# Fitting a nanobody to an isochorismatase-like protein

This site on an isochorismatase-like domain-containing protein consists mostly of loops, rich in glycine and polar residues, with hydrophobic side chains scattered among them. A binder has to cover the greasy patches while replacing the hydrogen bonds that polar groups lose when water is displaced.

Target sequence: MTKQALIIIDIQNDYFKGGNMELFKPEATLENVLQLEQRFKKDNQPILYIQHINEDSNAGFFIEGTEGVELRKELNPSEKDDIIVKHYPNSFLDTNLQSKLKELDAEQLVICGMMTHMCIDSTTRAAAELGYQPILIEDATATRSLEYSENKVNAEQVQTSFIAALQAFAQVESTNTFLK

Starting nanobody: EVQLVESGGGLVQPGGSLRLSCAASGVTVGDYVTGWFRQAPGKGREFVATHGADENDGRTNYADSVKGRFTISRDNAGNSVYLQMNSLRAEDTAVYYCLFLDLRNSGSFNPPGYWGQGTQVTVSS

Predicted complex (target, then binder):
């Protein structure tokens, strides 16, 4: 009844082992993202892949022309699936995401990907403000430890904090609950 | 004060080798993602290679144009990063810059990096 679109945000090599911005347990998150991808493909529901590219000459990760910027090879976009390039944390900013969602008549966004505290946070809030009633799949997101001044917050605490706050903007579910 | 000093550039024949060095002070190289970029006359700064921080097992990445010819390495004891350049070609002529990037504050949208002043590599007969 409600028309859903899956949004897979920034599942790119630099976030994985050996990348320039490796996250906490990114492979476990990828496994859940792939389950969501498989379900939406099986049900012939739309999937949008977001790729972040840093074009700044001072960039340290997601550098255009590197293996680090490429989507994970385990993802399986078809020719009809959109891959949307972005340059800011908010997937809607200066992209064609909203026009693509209107073409698909999407009413609700199912959001997964990386990083929980940055692109996921920014995109989820924007989706809510635009009326897309987001569902955030908490265990299909990943983050890393953060430090402010001398205060270090480990990745699990960062994850919990941002998911707790994002409940104000999105329905939060686990992969297993969503896929029931 | 963070300072990065590149050295090892120079004039070399096609097919030759050079080893670039980037000596760091004011930082511990293992805490940083480190790398090399280059800029040929009239062109933008091009990615060459990166070496991950210690927490990332130091994984390396290379631009397609240099794979198999260039090797990035890091010496934690000497607080330095190296670029071994083999089988050099005329198109490798550029100013080479080292980069140190602190990703521990990944809350920043585009965290700034520390750059060296550059070292010239010229590949010519």
């Amino acid at each position: 009844m409600t028309k859903q679109a899956l949004i897979i945000i920034d599942i790119q090599n630099d976030y994985f082992k050996g990348g320039n911005m490796e996250l906490f347990k990114p492979e476990a998150t990828l496994e859940n993202v792939l389950q969501l991808e498989q379900r939406f493909k099986k049900d012939n529901q739309p999937i949008l892949y977001i790729q972040h590219i840093n074009e700044d000459s001072n960039a340290g990760f997601f550098i255009e022309g590197t293996e680090g910027v490429e989507l994970r090879k385990e993802l399986n976009p078809s020719e009809k699936d959109d891959i949307i390039v972005k340059h800011y944390p908010n997937s809607f900013l200066d992209t064609n995401l909203q026009s693509k969602l209107k073409e698909l008549d999407a009413e609700q966004l199912v959001i997964c990907g990386m990083m929980t505290h940055m692109c996921i946070d920014s995109t989820t809030r924007a989706a809510a403000e635009l009326g897309y009633q987001p569902i955030l799949i908490e265990d299909a997101t990943a983050t890393r430890s953060l430090e402010y001044s001398e205060n270090k917050v480990n990745a699990e605490q960062v994850q919990t904090s941002f998911i707790a706050a994002l409940q104000a903007f999105a329905q939060v579910e686990s992969t297993n609950t969503f896929l029931k | 004060e963070v300072q990065l000093v590149e050295s090892g550039g120079g004039l070399v024949q096609p097919g030759g080798s050079l080893r670039l060095s980037c000596a760091a002070s004011g930082v511990t190289v293992g805490d940083y993602v480190t790398g090399w970029f280059r800029q040929a006359p009239g062109k933008g700064r091009e990615f060459v290679a990166t070496h991950g921080a210690d927490e990332n097992d130091g994984r390396t990445n290379y631009a397609d144009s240099v794979k198999g010819r260039f090797t990035i390495s890091r010496d934690n004891a000497g607080n330095s990063v190296y670029l071994q350049m083999n089988s050099l070609r005329a198109e490798d002529t550029a100013v080479y810059y080292c980069l140190f990037l602190d990703l521990r504050n990944s809350g920043s949208f585009n965290p700034p990096g520390y750059w060296g002043q550059g070292t010239q590599v010229t590949v010519s007969s």

All structures and binding effects here, however plausible, are computed rather than measured. Numbering is sequential along each chain. Substitutions are always in the binder, and each variant is compared with the parent sequence, the best design up to that point.

## Variant 1

The substitutions are V to I at position 33, N to L at 56, N to T at 105 and F to S at 109. In the parent, V33 rests on target N20, N56 hydrogen-bonds to target E22, N105 grazes target E147, and F109 lies against target H52, Y88 and P89.

The prediction: probably a far worse binder. No reliable pose emerges, though losing the aromatic ring is a plausible cost.

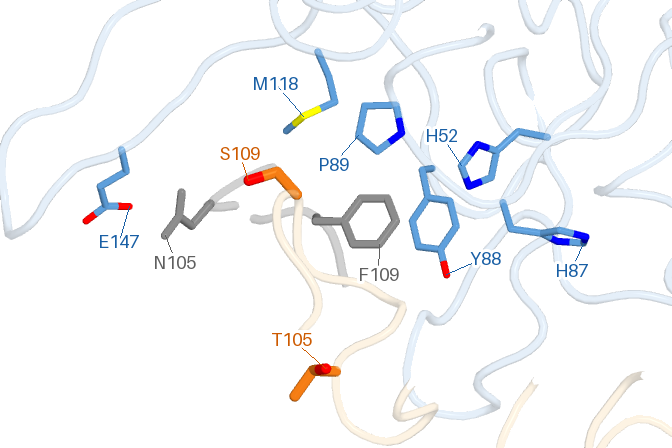
F to S at 109 and N to T at 105 near target Y88, P89 and E147, with old side chains gray, new ones orange and target residues blue. In every panel, a dashed line is a polar contact in that particular model; only those that persist from model to model count as bonds in the text.

## Variant 2

This variant combines D to P at position 31, N to Y at 56, R to K at 104 and N to D at 105. Binder N56 bonds to target E22, while the others make at most marginal contact.

According to the structural model, these substitutions decrease binding. The binder's placement is uncertain, leaving the cause open.

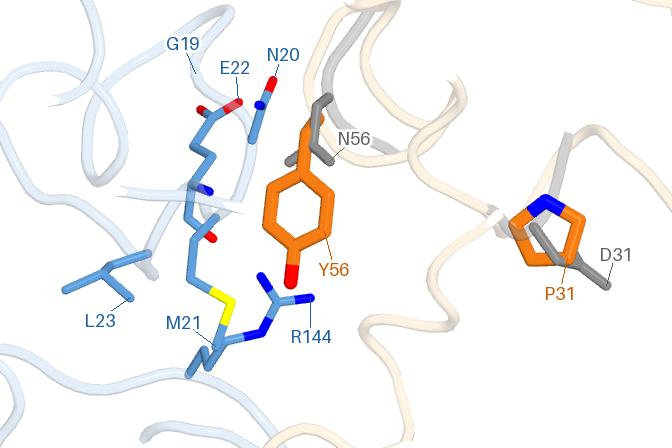
N to Y at 56 and D to P at 31, overlaid on the parent pose, with target N20 and E22.

## Variant 3

Here R to M at position 59 accompanies S to N at 108. R59 lies along target K17 and G18, and S108 brushes target M118.

One would expect this variant to bind more weakly than the parent. Its pose is unresolved, but methionine may suit a polar loop less well than arginine.

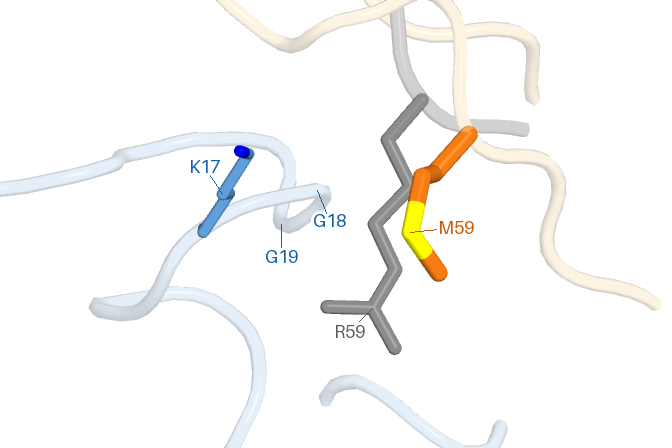
R to M at 59 beside target K17, G18 and G19.

## Variant 4

The changes are V to L at position 33, D to E at 54, L to F at 103 and S to G at 108. V33 and L103 both meet target N20, and L103 also reaches target M21. The other two contribute little contact.

The computed verdict: probably a worse binder. Larger side chains may crowd target N20, although no dependable structure shows this.

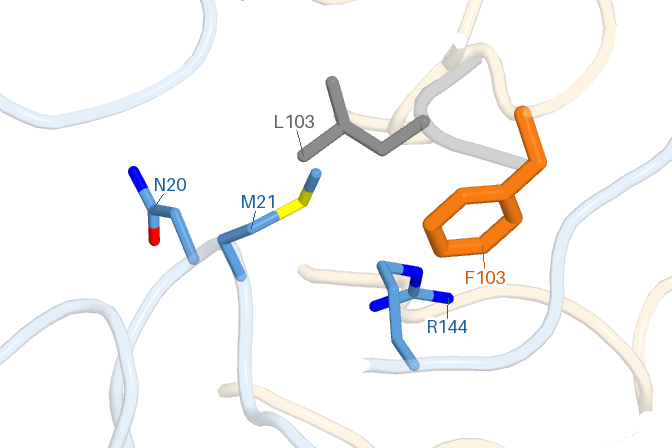
L to F at 103 beside target N20, M21 and R144.

## Variant 5

This variant carries E to H at position 55, R to Q at 59, S to A at 106 and G to K at 107. E55 forms a salt bridge with target R144, and R59 contacts target K17 and G18. S106 touches target M21 and R144 and bonds through its backbone to target H117, which G107 skims.

According to the model, binding decreases sharply. Without a trustworthy pose, the effects cannot be separated.

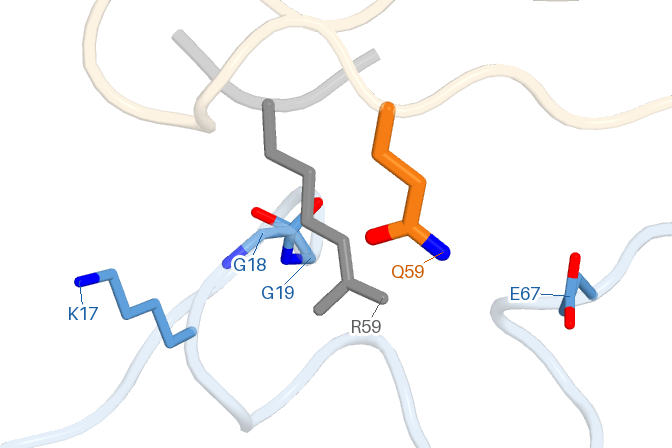
R to Q at 59 near target K17, G18 and E67.

## Variant 6

Next come S to Y at position 106 and S to P at 108. S106 sits among target M21, H117 and R144, while S108 lightly touches target M118.

Weaker binding is expected. The geometry is unclear, but tyrosine's bulk or proline's rigidity could distort CDR3.

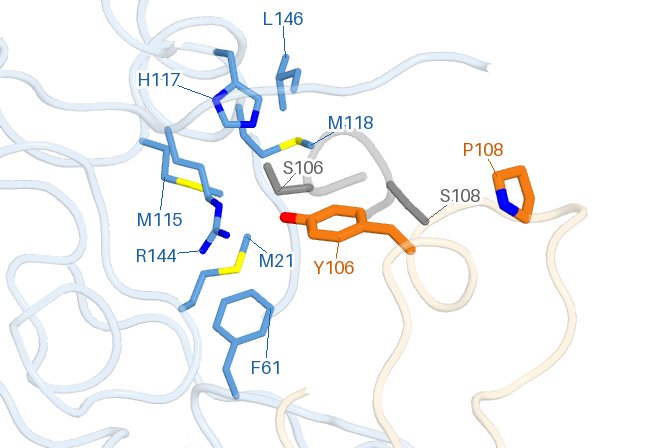
S to Y at 106 and S to P at 108, overlaid on the parent pose near target H117, M118 and R144.

## Variant 7

N to L at position 56 is paired with N to S at 110. N56 hydrogen-bonds to target E22, and N110 grazes target N54.

The prediction: probably a worse binder, with no settled pose. Leucine's side chain cannot hydrogen-bond and may fit these polar surroundings poorly.

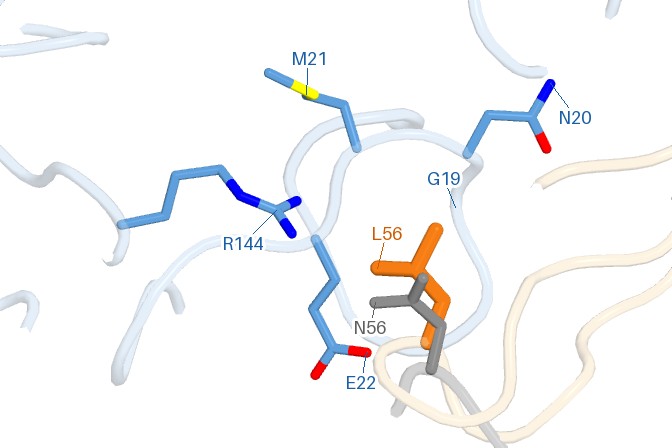
N to L at 56, overlaid on the parent pose near target N20 and E22.

## Variant 8

The substitutions are T to E at position 50, A to P at 53, E to Y at 55 and L to V at 101. T50 just reaches target N20, A53 has no steady partner, E55 pairs with target R144, and L101 rests on target G60.

According to the structural model, this set greatly increases binding, and it becomes the parent sequence.

The pose shifts. E50 hydrogen-bonds to target N20, Y55 bonds to that residue's backbone, and P53 brushes it. V101 fits against target N58, A59 and G60. Elsewhere, N56 bonds to target N20, N61 bonds to the backbone of target E67, and F37 meets target S57, while S106 loses its packing. The new hydrogen bonds and packing plausibly outweigh the lost salt bridge, though no single substitution can be credited.

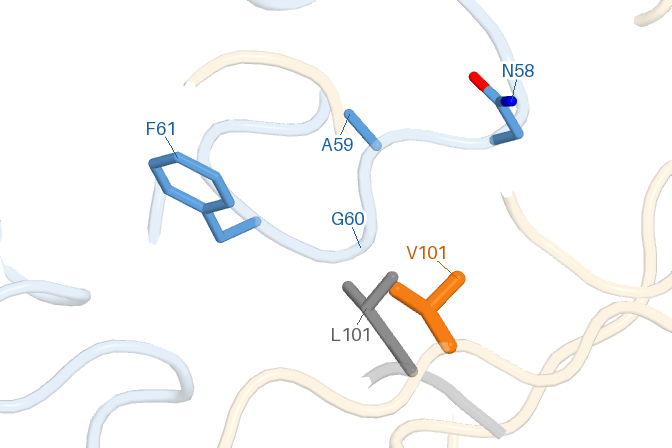
L to V at 101 beside target N58, A59 and G60.

## Variant 9

Here N to S at position 56 joins S to G at 108. N56 contacts target G18 and bonds to target N20, while S108 skims target M21, F61 and M118.

One would expect tighter binding, and both substitutions are carried forward. S56 and G108 touch the target only lightly, but binder D57 now settles against target G18. Smaller side chains may let the loops seat more comfortably.

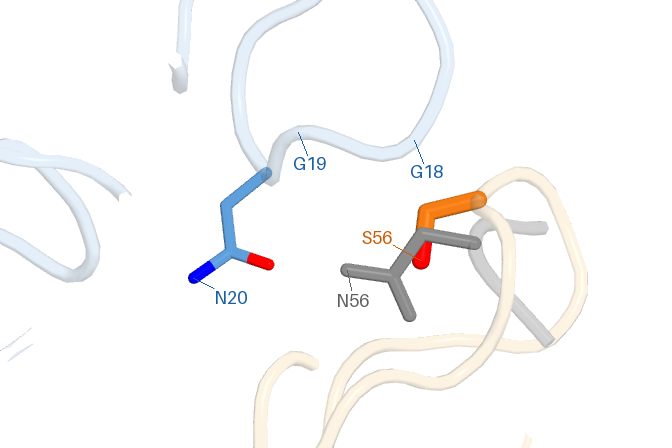
N to S at 56 beside target G18, G19 and N20.

## Variant 10

S to N at position 56 and V to L at 101 restore two starting residues. S56 brushes target G18 through N20, and V101 lies against target N58 and G60.

The computed verdict: probably a much worse binder. N56 contacts target G18 and bonds to the backbone of target G19, but D57 leaves target G18, and L101 keeps only target N58. Close fit seems to matter more here than an added hydrogen bond.

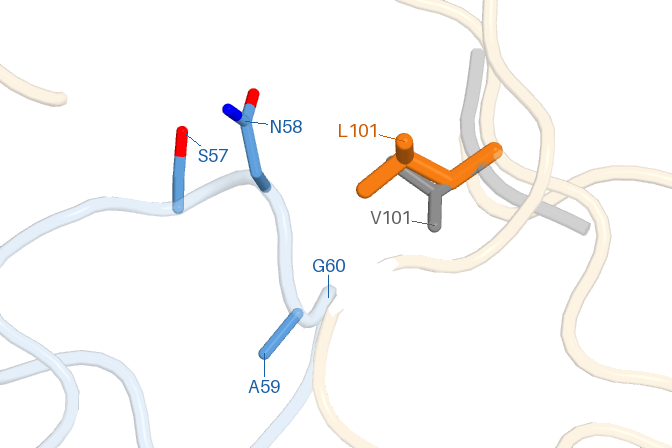
V to L at 101 near target N58 and G60.

## Variant 11

The pair is E to K at position 50 and G to S at 107. E50 hydrogen-bonds to target N20, and the G107 backbone to target H117.

In the model, binding falls steeply and no clear pose remains. Lysine cannot accept a hydrogen bond as glutamate does, and serine may disfavor a backbone shape that glycine allows.

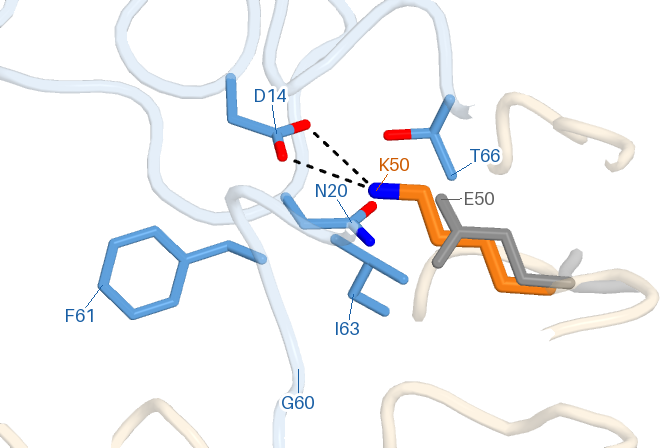
E to K at 50 near target D14, N20 and I63.

## Variant 12

V to E at position 33 comes with D to S at 57. V33 sits on target N20, and D57 on target G18.

One would expect far weaker binding. The arrangement is uncertain, but burying a carboxylate in place of valine could be costly.

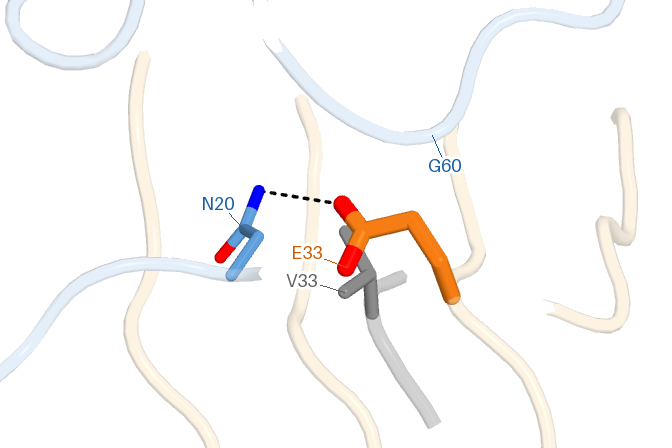
V to E at 33 near target N20 and G60.

## Variant 13

The changes are V to M at position 33, P to L at 53, S to H at 56 and G to L at 108. V33 contacts target N20, while the other three make only glancing contacts.

The prediction: probably a far worse binder. Every side chain grows, which suggests crowding, though the complex cannot be placed reliably.

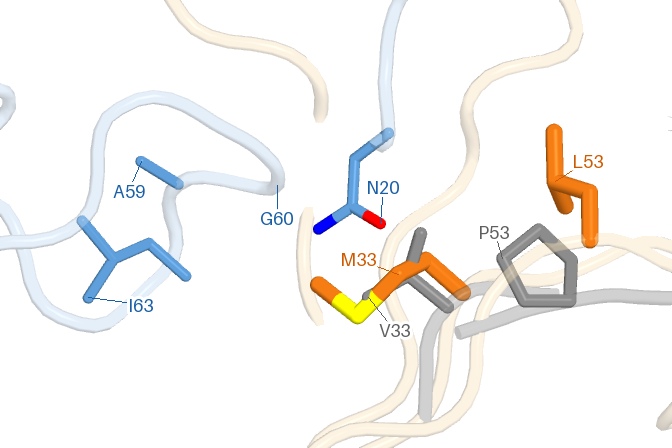
V to M at 33 and P to L at 53 near target N20 and G60.

## Variant 14

This variant makes D to E at position 57 and G to A at 113. D57 rests on target G18, and G113 has no consistent contact.

According to the structural model, the pair increases binding, giving a new parent sequence. E57 only grazes target K17, whereas A113 packs against target N58. The added methyl group may fill a small gap, although its effect is not isolated.

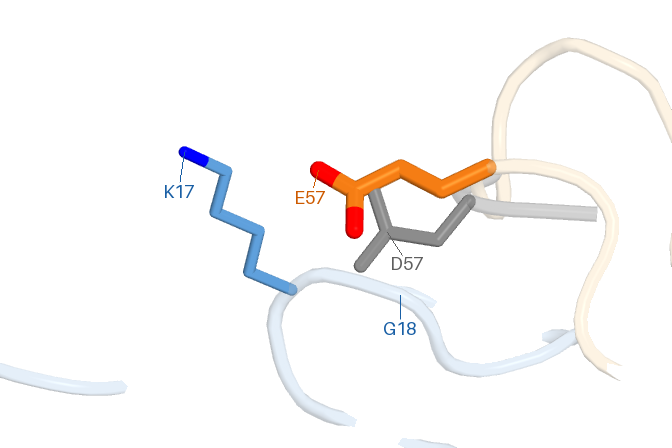
D to E at 57 beside target K17 and G18.

## Variant 15

The substitutions are V to T at position 33, S to R at 56, N to L at 105 and P to V at 111. In this parent, V33 meets target N20, S56 target G18 and G19, and P111 target A59. N105 skims target E147 and K152.

Much weaker binding is expected, with no convincing pose. Arginine's size or the loss of proline's stiffness could contribute.

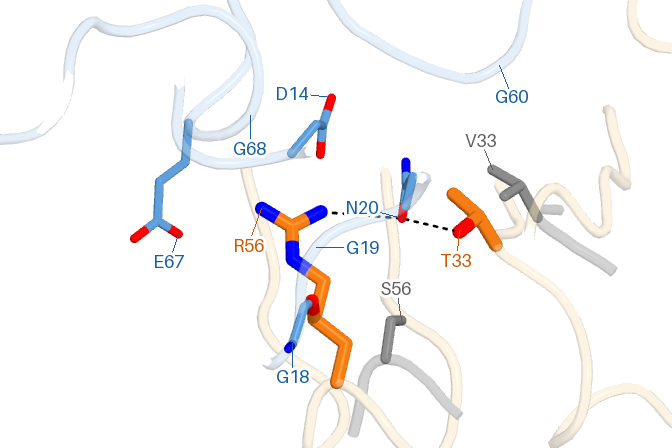
S to R at 56 and V to T at 33 near target G18, G19 and N20.

## Variant 16

L to V at position 103 accompanies F to Y at 109. L103 spans target N20, M21, G60 and F61, and its backbone bonds to target R144. F109 covers target P89 and M118.

The computed verdict: probably a far worse binder. V103 keeps the backbone bond but packs only against target M21, and Y109 trades target M118 for Y88. CDR2 gains contacts, including a salt bridge from E57 to target K17, but framework residues F47, N61 and W115 lose packing. Those gains apparently cannot offset the lost packing.

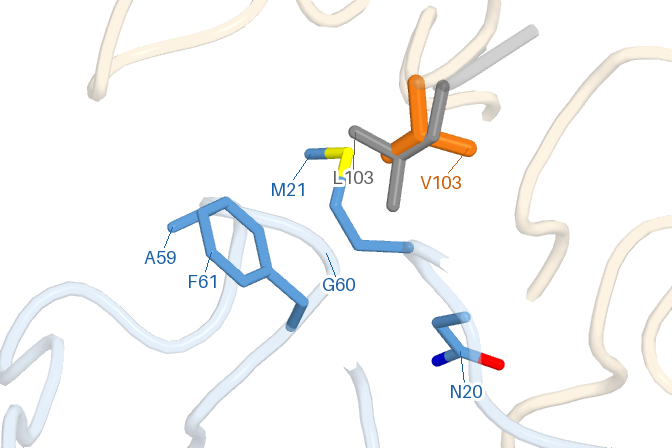
L to V at 103 among target N20, M21, G60 and F61.

## Variant 17

This variant combines S to T at position 56, L to E at 99, L to Y at 103 and N to L at 105. S56 lies on target G18 and G19, and L103 bridges the target loops bearing M21 and F61. L99 and N105 make faint contacts.

According to the model, binding decreases greatly. The pose is undetermined, but tyrosine may be too large for leucine's niche.

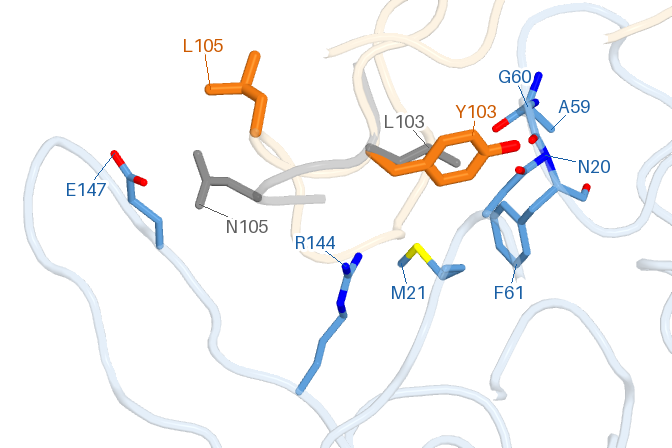
L to Y at 103 and N to L at 105, overlaid on the parent pose near target M21, F61 and E147.

## What the target asks of a binder

The best design is variant 14, which also carries the substitutions of variants 8 and 9. It has a confidently modelled interface and is predicted to bind far better than the start.

Final sequence: EVQLVESGGGLVQPGGSLRLSCAASGVTVGDYVTGWFRQAPGKGREFVAEHGPDYSEGRTNYADSVKGRFTISRDNAGNSVYLQMNSLRAEDTAVYYCLFVDLRNSGGFNPPAYWGQGTQVTVSS

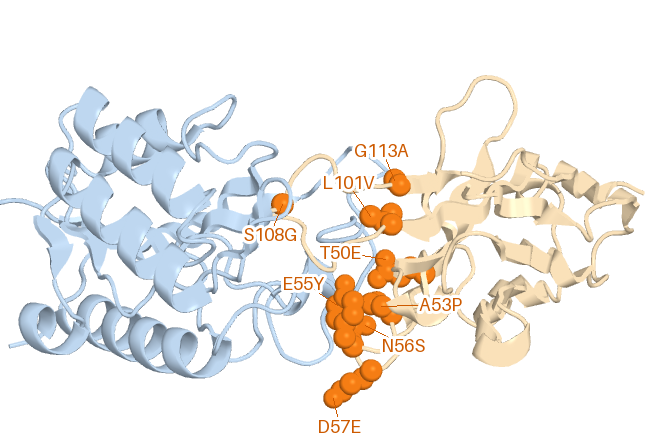
The final complex, with the target pale blue, the binder pale orange and substituted side chains as orange spheres.

The predictions favor surrounding target N20 with a compact valine at binder position 33 and hydrogen-bonding partners, E50 and Y55. Along target G18 and G19, they favor a small serine at 56 and an arginine at 59 that bonds to backbone.

In CDR3, the preferred residues are a leucine at 103 that spans two target loops, a phenylalanine at 109, and compact nonpolar side chains at 101, 111 and 113. Positions 106 to 108 stay small, with backbone bonds to target R144 and H117. The binder's framework contributes too, through aromatic F37, F47 and W115 and polar N61.

The predictions disfavor added bulk at 33, 56 and 106 to 108, a positive charge at 50, and shorter or aromatic replacements at 103. Because every variant changes several residues, each of these preferences remains an inference.